# Fitting a minibinder to a Xenorhabdus N-acetyltransferase

Lysines, arginines, acidic groups and tyrosine rings all share one surface of this Xenorhabdus N-acetyltransferase. A binder must cover the rings while satisfying polar groups that would otherwise be content in water. Our starting point is an 85-residue minibinder that meets the site with two helices.

Target sequence: MFRSKSFNINQPVALNSLPHYNSVPNMKFISVNVRSSIIIKEVDKNEALNTTNMLINETMNKEWRYENSVGFLNDDDEEKKWNDRYNSANYIFKQISISAKSDIDKKNRPKDSIFFAAYFKGVPIGVLQFSPQNKDYPELPIVDYLATHCGIRDCGVLLIECAVNKSQQLGMKGKLILSSVKAAKQLYISMGFTQLDDEVYLQLNPNESSKWYFINNCYKFIG

Starting binder: MTSEDVDELIEEIQKVEERFDALLDRYEERADDDDEALAILNKLKRKKPKFQQEFIEILNDSKSPEEGMQKVEALKQEMREVIDS

Here is the predicted structure of the unmutated complex.
Amino acid sequence: MFRSKSFNINQPVALNSLPHYNSVPNMKFISVNVRSSIIIKEVDKNEALNTTNMLINETMNKEWRYENSVGFLNDDDEEKKWNDRYNSANYIFKQISISAKSDIDKKNRPKDSIFFAAYFKGVPIGVLQFSPQNKDYPELPIVDYLATHCGIRDCGVLLIECAVNKSQQLGMKGKLILSSVKAAKQLYISMGFTQLDDEVYLQLNPNESSKWYFINNCYKFIG
Amino acid sequence: MTSEDVDELIEEIQKVEERFDALLDRYEERADDDDEALAILNKLKRKKPKFQQEFIEILNDSKSPEEGMQKVEALKQEMREVIDS
């Protein structure tokens, strides 16, 4: 799940110090534009498990969450909005870890899941889980899970771009579906997703979206 | 809620998700030979992403751990009703 409170403009921070250092609880100002330094790799289930567990236990550990004893008094509380992003991402990382571990443990019935991991200078900052087959929508592969570090912007769109191009590579014309929490729905709409049905799914058809450009047999998000 | 309260709620949600996934696995094993099992499996698969959305909303929107647990129990009942319908 990609989440951002603002558009990559405020309060730059050196990410190489975040997950491995004596981080101080002033983390609410960590909101950086790191797009040019992000490397995304397709990874196997063992690497997905290890990378996701590193996110849970180190890179985005509990020190990234504000302790808030009165958080429900102000609906627009910036610390609550930050914690919502943290909680959602942390939950999704935990689900990816469970999914990858289950897939490893069931050697005789492996799932078809494909994983992408995002790294900033070797530090994991995001993971996407992708399922290429979908009986209900046979030309619409599913993004099962997507989460990025609560302090990182634009990583989610890069991961979605990888999923779009995996869909293209597999012959599904870059199309995707995903289910979105309410808080992230507008972000996916800004990427060109539209409501597939009113209950559950958003769909992206990049061939029909002015936000995507097709060149050299690949899709590129252009806004 | 405190950060400890949220962590405890996450653990309870994860137990529910694990049981739901185990249920999916059991119906998948039966679905090749049992049309009723296949129908239930397809209903559960279609509902899974909605349940996951609701779990995240419970984490973020509940005002107390008691409220969060009530919502989790309501979703567990809704899951059972999918099977019984």

Every structure and binding outcome here is computed, not measured. Each step makes substitutions in the parent, the best design so far.

## Step 1: S3A/E28D

In the binder's first helix, Ser3 hydrogen-bonds to the target's Glu67, and Glu28 grazes target Arg109. Does the binder attach better after S3A/E28D?

Prediction: Yes, it attaches better, and this becomes the parent.

Ala3 rests against target Lys62, while Asp28 forms a salt bridge with target Lys135. Binder Ile10 also settles onto target Tyr91, though binder Asp25 loses its bridge to Lys106. The shorter acid may suit the lysine's position, but either substitution could be responsible.

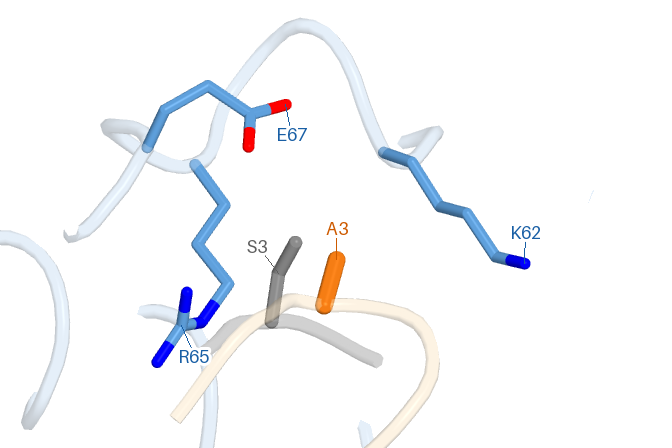
S3A near target Lys62, Arg65 and Glu67, with the old side chain gray, the new one orange and target residues blue. Each close-up shows one of several predicted models, with close polar atoms joined by dashes; the text follows the consensus of the predictions, so the two can differ.

## Step 2: T2Y/D61A

Thr2, in the binder's opening loop, brushes target Arg65. Asp61, in the second helix, pairs with target Lys80. Does binding go down after T2Y/D61A?

Prediction: Yes, it goes down sharply.

Tyr2 lies against target Asn68, and Ala61 has no lasting partner. Binder Met1 and Ile10 lose their contacts with target Arg65 and Tyr91. The bulky ring may disturb this end of the interface, though its effect cannot be separated from the lost charge.

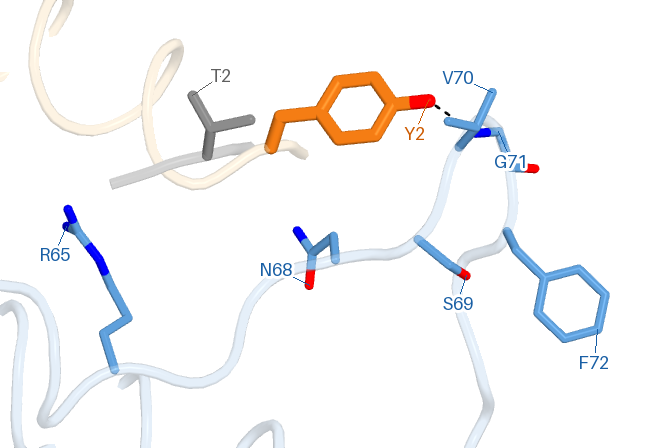
T2Y beside target Arg65, Asn68 and Phe72.

## Step 3: R46K/N60Q

In the second helix, Arg46 skims target Val200, while Asn60 packs against target Asp84 and hydrogen-bonds to Asn87 and Ser88. Should R46K/N60Q be avoided?

Prediction: Yes, binding drops.

Lys46 makes no steady contact. Gln60 keeps Asp84 and Ser88 and bonds to target Lys80 through its backbone, but loses Asn87. The longer amide may fit these polar neighbors less neatly.

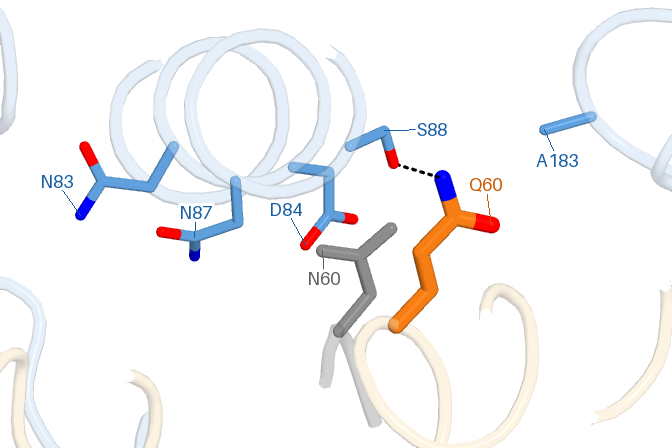
N60Q among target Asp84, Asn87 and Ser88.

## Step 4: T2A/Q53I

Binder Thr2 only just reaches target Arg65. Gln53, in the second helix, hydrogen-bonds to target Ser179 and the backbone of Ser180. Is T2A/Q53I a gain-of-binding variant?

Prediction: No, it loses a great deal of binding.

Ile53 packs against target Ser179, Ser180 and Val181, and Ala2 has no steady partner. Covering polar groups with a side chain that cannot hydrogen-bond is a plausible cost, although T2A may contribute.

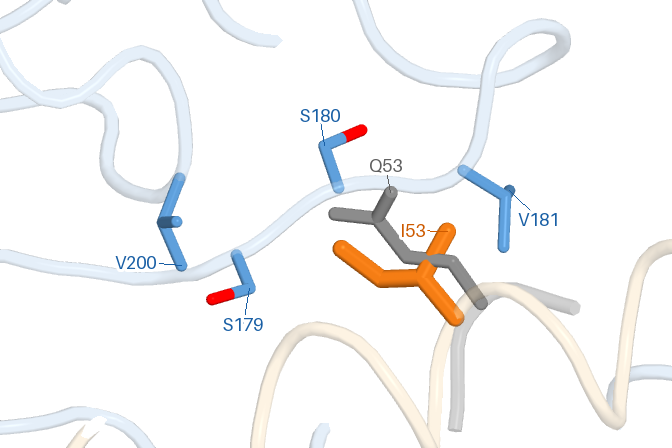
Q53I next to target Ser179, Ser180 and Val181.

## Step 5: E4D/S64T

Glu4, in the first helix, makes glancing contact with target Lys62. Ser64, in a binder loop, has no regular partner. If we introduce E4D/S64T, does binding go down?

Prediction: No, it goes up, and both substitutions carry forward.

Asp4 forms a salt bridge with Lys62, while Thr64 stays uninvolved. The shorter acid looks like the likelier cause, but it is not tested alone.

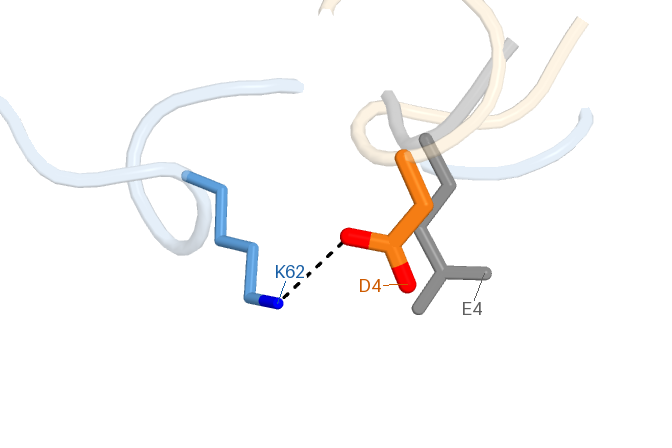
E4D beside target Lys62.

## Step 6: L38W/N60S

In the second helix, Leu38 grazes target Lys135, and Asn60 engages target Asp84, Asn87 and Ser88. Does L38W/N60S cost us anything?

Prediction: Yes, binding weakens.

Trp38 finds no stable contact. Ser60 retains Asp84 and makes a backbone bond to target Lys80, but loses the bonds to Asn87 and Ser88. Both longer and shorter replacements give up Asn87, suggesting that asparagine has the appropriate reach, though each arrives with another substitution.

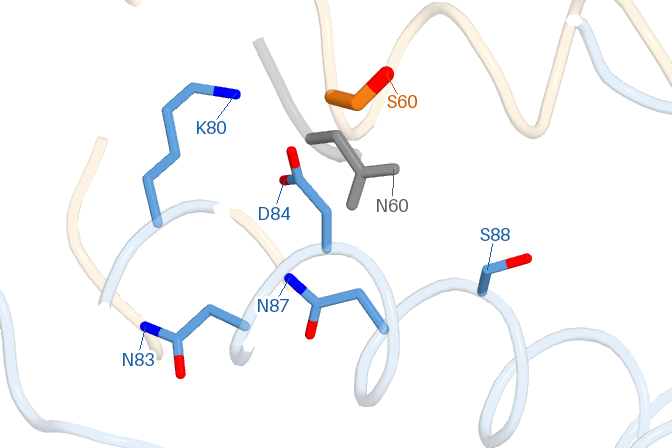
N60S near target Lys80, Asp84, Asn87 and Ser88.

## Step 7: E17Q

Glu17, in the first helix, hydrogen-bonds to target Tyr91 and Gln95 and packs against the tyrosine. Does the binder attach better after E17Q?

Prediction: No, it attaches less well.

Despite its similar size, Gln17 only brushes those residues. The binder's Asp4 also loses its bridge to target Lys62. The likely cost is giving up hydrogen bonds with no local replacement.

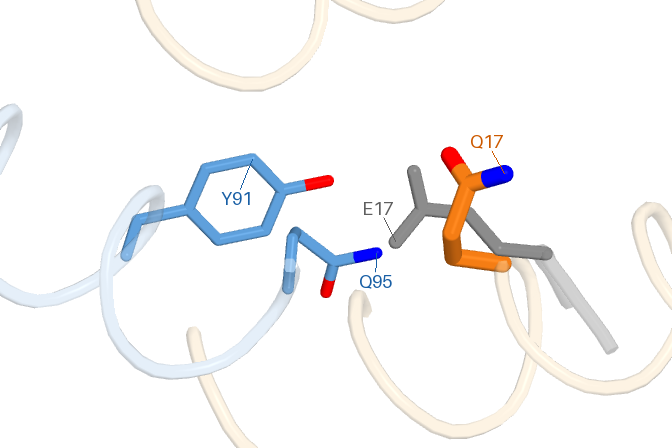
E17Q facing target Tyr91 and Gln95.

## Step 8: M1N/E57Q

The backbone of the binder's terminal Met1 hydrogen-bonds to target Arg65. Glu57, in the second helix, pairs with target Lys182. Does binding fall after M1N/E57Q?

Prediction: Yes, it falls steeply.

The model no longer places the binder with confidence, so there are no reliable new contacts to read. Gln57 cannot form a salt bridge, but the cause remains unresolved.

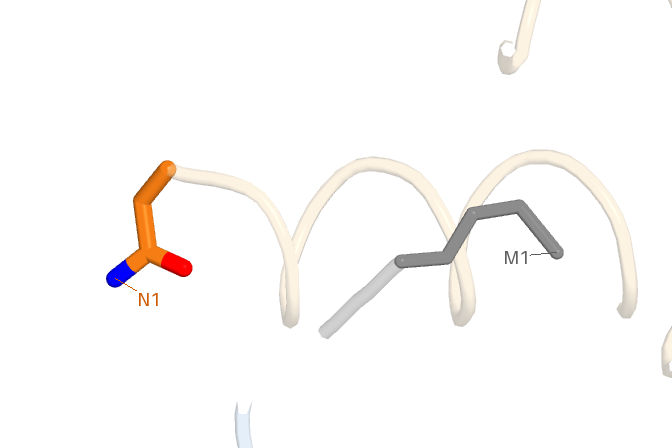
M1N with the variant laid onto the parent's pose, and no target residue close enough to draw.

## Step 9: I13V/F55N

Ile13 in the first helix and Phe55 in the second both lightly touch target Tyr91. Should I13V/F55N be avoided?

Prediction: Yes, binding drops heavily.

Val13 packs against Tyr91, and Asn55 still only grazes it, which hardly explains the loss. Shrinking one hydrophobic side chain and making another polar may loosen the binder's own core.

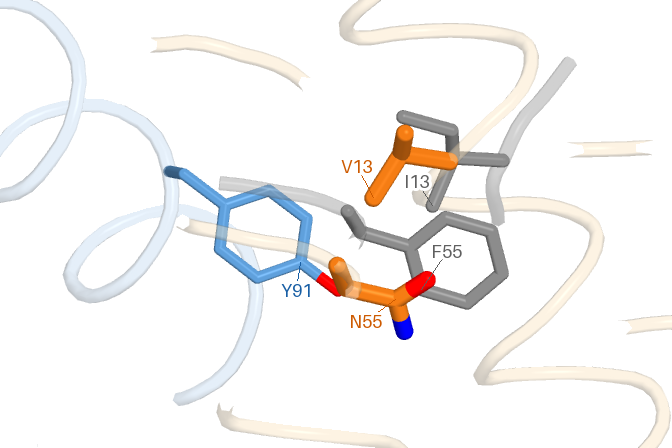
I13V/F55N around target Tyr91.

## Step 10: A3S/I13V

In the first helix, Ala3 packs against target Lys62 and bonds to Glu67 through its backbone, while Ile13 brushes target Tyr91. Does A3S/I13V count as a gain-of-binding variant?

Prediction: No, it loses binding by a wide margin.

Ser3 merely skims the target from Arg65 to Asn68. Val13 again packs against Tyr91, while binder Glu17 stops doing so. Valine is common to this loss and the previous one, which makes it suspect without isolating it.

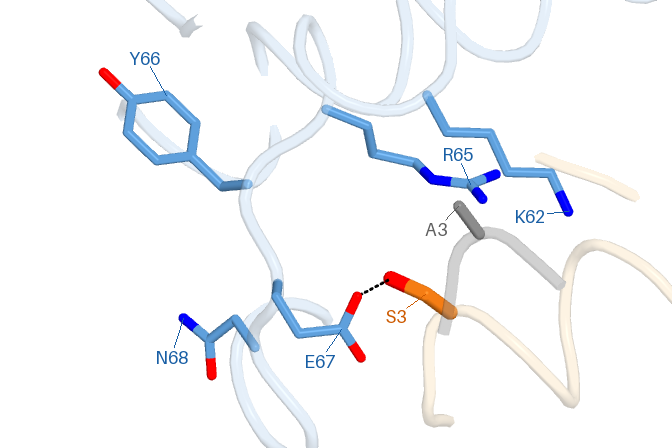
A3S near target Lys62 and the stretch from Arg65 to Asn68.

## Step 11: E17K

Binder Glu17 packs against target Tyr91 and hydrogen-bonds to it and to Gln95. If we introduce E17K, does binding go down?

Prediction: No, it holds steady, and the parent stays.

Lys17 lies along Gln95 and hydrogen-bonds to target Tyr145, which binder Gln52 releases. Negative charge therefore seems dispensable here. Lysine apparently compensates by finding new contacts, as glutamine does not.

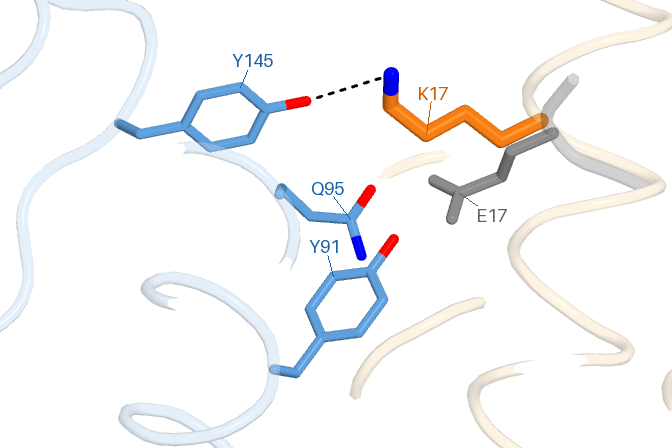
E17K among target Tyr91, Gln95 and Tyr145.

## Step 12: D28T/K63E

Asp28, in the first helix, bridges to target Lys135. Lys63, in a binder loop, packs against target Phe72. Is there a cost to D28T/K63E?

Prediction: Yes, binding declines.

Neither new residue keeps a steady contact. Threonine lacks the charge to pair with lysine, and glutamate has less hydrocarbon to lay against a ring. Either could account for the decline.

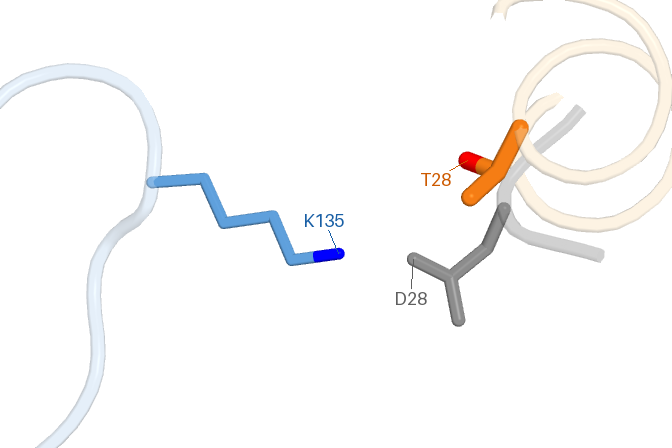
D28T beside target Lys135.

## Step 13: I13M

Ile13, in the first helix, sits at the fringe of target Tyr91. Does the binder attach better after I13M?

Prediction: No, about as before, so the parent is kept.

Met13 packs against the ring, as does binder Phe55, but binder Glu17 and Pro49 lose their packing on target Tyr91 and Ser179, respectively. The gains and losses may cancel. As with valine, closer contact with Tyr91 brings no predicted advantage.

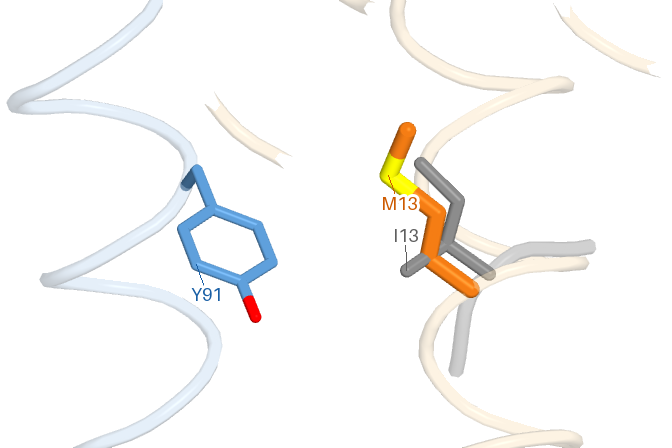
I13M next to target Tyr91.

## Step 14: I10F/N42E

Ile10, in the first helix, packs against target Tyr91 and Lys94. Asn42, in the second, rests on target Asp136. Does binding go down after I10F/N42E?

Prediction: No, it stays level, and the parent is unchanged.

Phe10 keeps the same partners, while Glu42 puts a negative charge near Asp136. Both may be tolerated, or improved packing may offset repulsion.

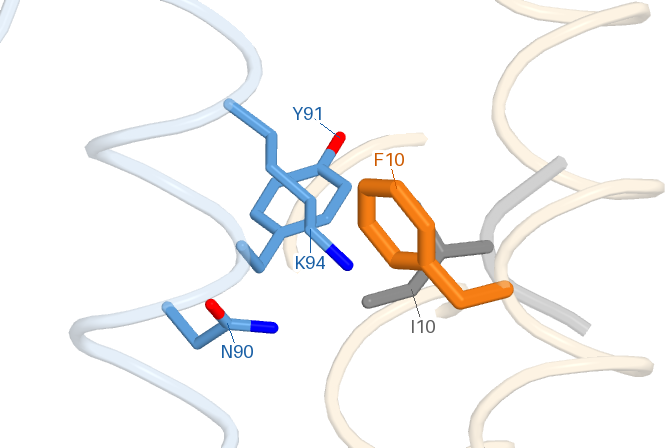
I10F near target Asn90, Tyr91 and Lys94.

## Step 15: P49I

Pro49 lies within the second helix, against target Ser179, Val200 and Tyr201. Should P49I be avoided?

Prediction: No, it boosts binding greatly and is carried forward.

Ile49 has the same partners, so their identity does not explain the gain. Isoleucine may fill this largely hydrophobic patch better, and it restores the backbone NH that proline lacks, perhaps steadying the helix. Binder Ala3 and Val6 gain packing on target Arg65. Binder Asp61 loses its bridge to Lys80, suggesting that pairing is expendable.

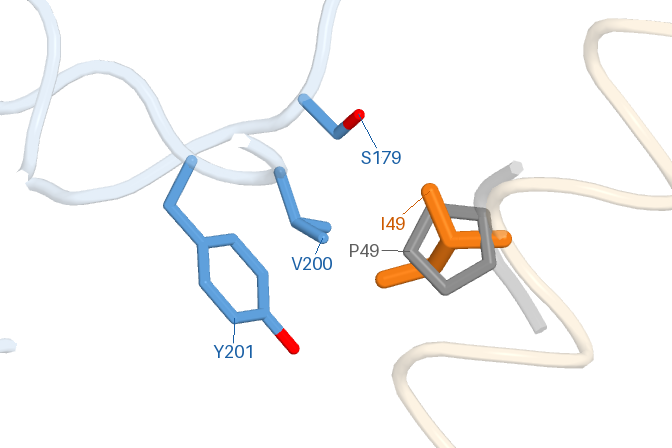
P49I against target Ser179, Val200 and Tyr201.

## What this target wants

The best design is the step 15 variant, carrying S3A/E4D/E28D/P49I/S64T. It is predicted to bind far better than the starting design, with a confidently modelled interface.

Final binder: MTADDVDELIEEIQKVEERFDALLDRYDERADDDDEALAILNKLKRKKIKFQQEFIEILNDSKTPEEGMQKVEALKQEMREVIDS

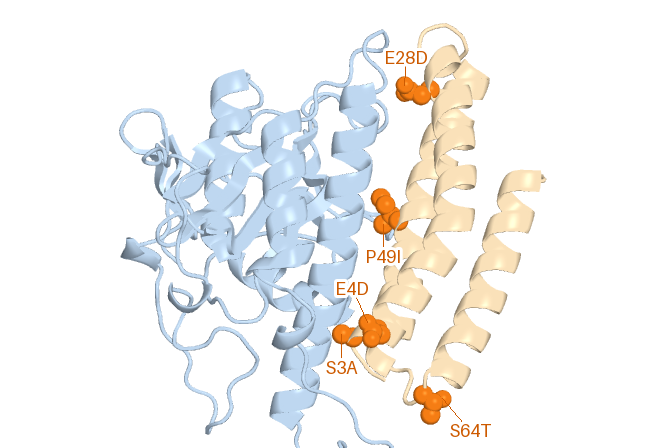
The final complex, with the target pale blue, the binder pale orange and side chains that differ from the start as orange spheres.

The predictions most clearly favor isoleucine over proline at binder position 49, against target Val200 and Tyr201. Hydrophobic Ile10, Phe55 and Ile56 cover target Tyr91. Methionine is tolerated at binder position 13, and phenylalanine appears acceptable at 10.

Around this packing, the models favor acids facing the target's basic residues: Asp4 and Asp7 at Lys62, and Asp28 at Lys135, with a small alanine at binder position 3. They also favor well-placed hydrogen bonds, from binder Gln53 to Ser179 and Ser180, and from Asn60 to Asn87. Binder position 17 needs a side chain that engages the target's tyrosines, which glutamate and lysine both manage.

The predictions argue against glutamine at binder position 17. More tentatively, since the evidence comes from paired substitutions, they disfavor valine at 13, asparagine at 55, isoleucine at 53, resizing Asn60, removing the charge at 28 or 57, and replacing Met1 or Thr2.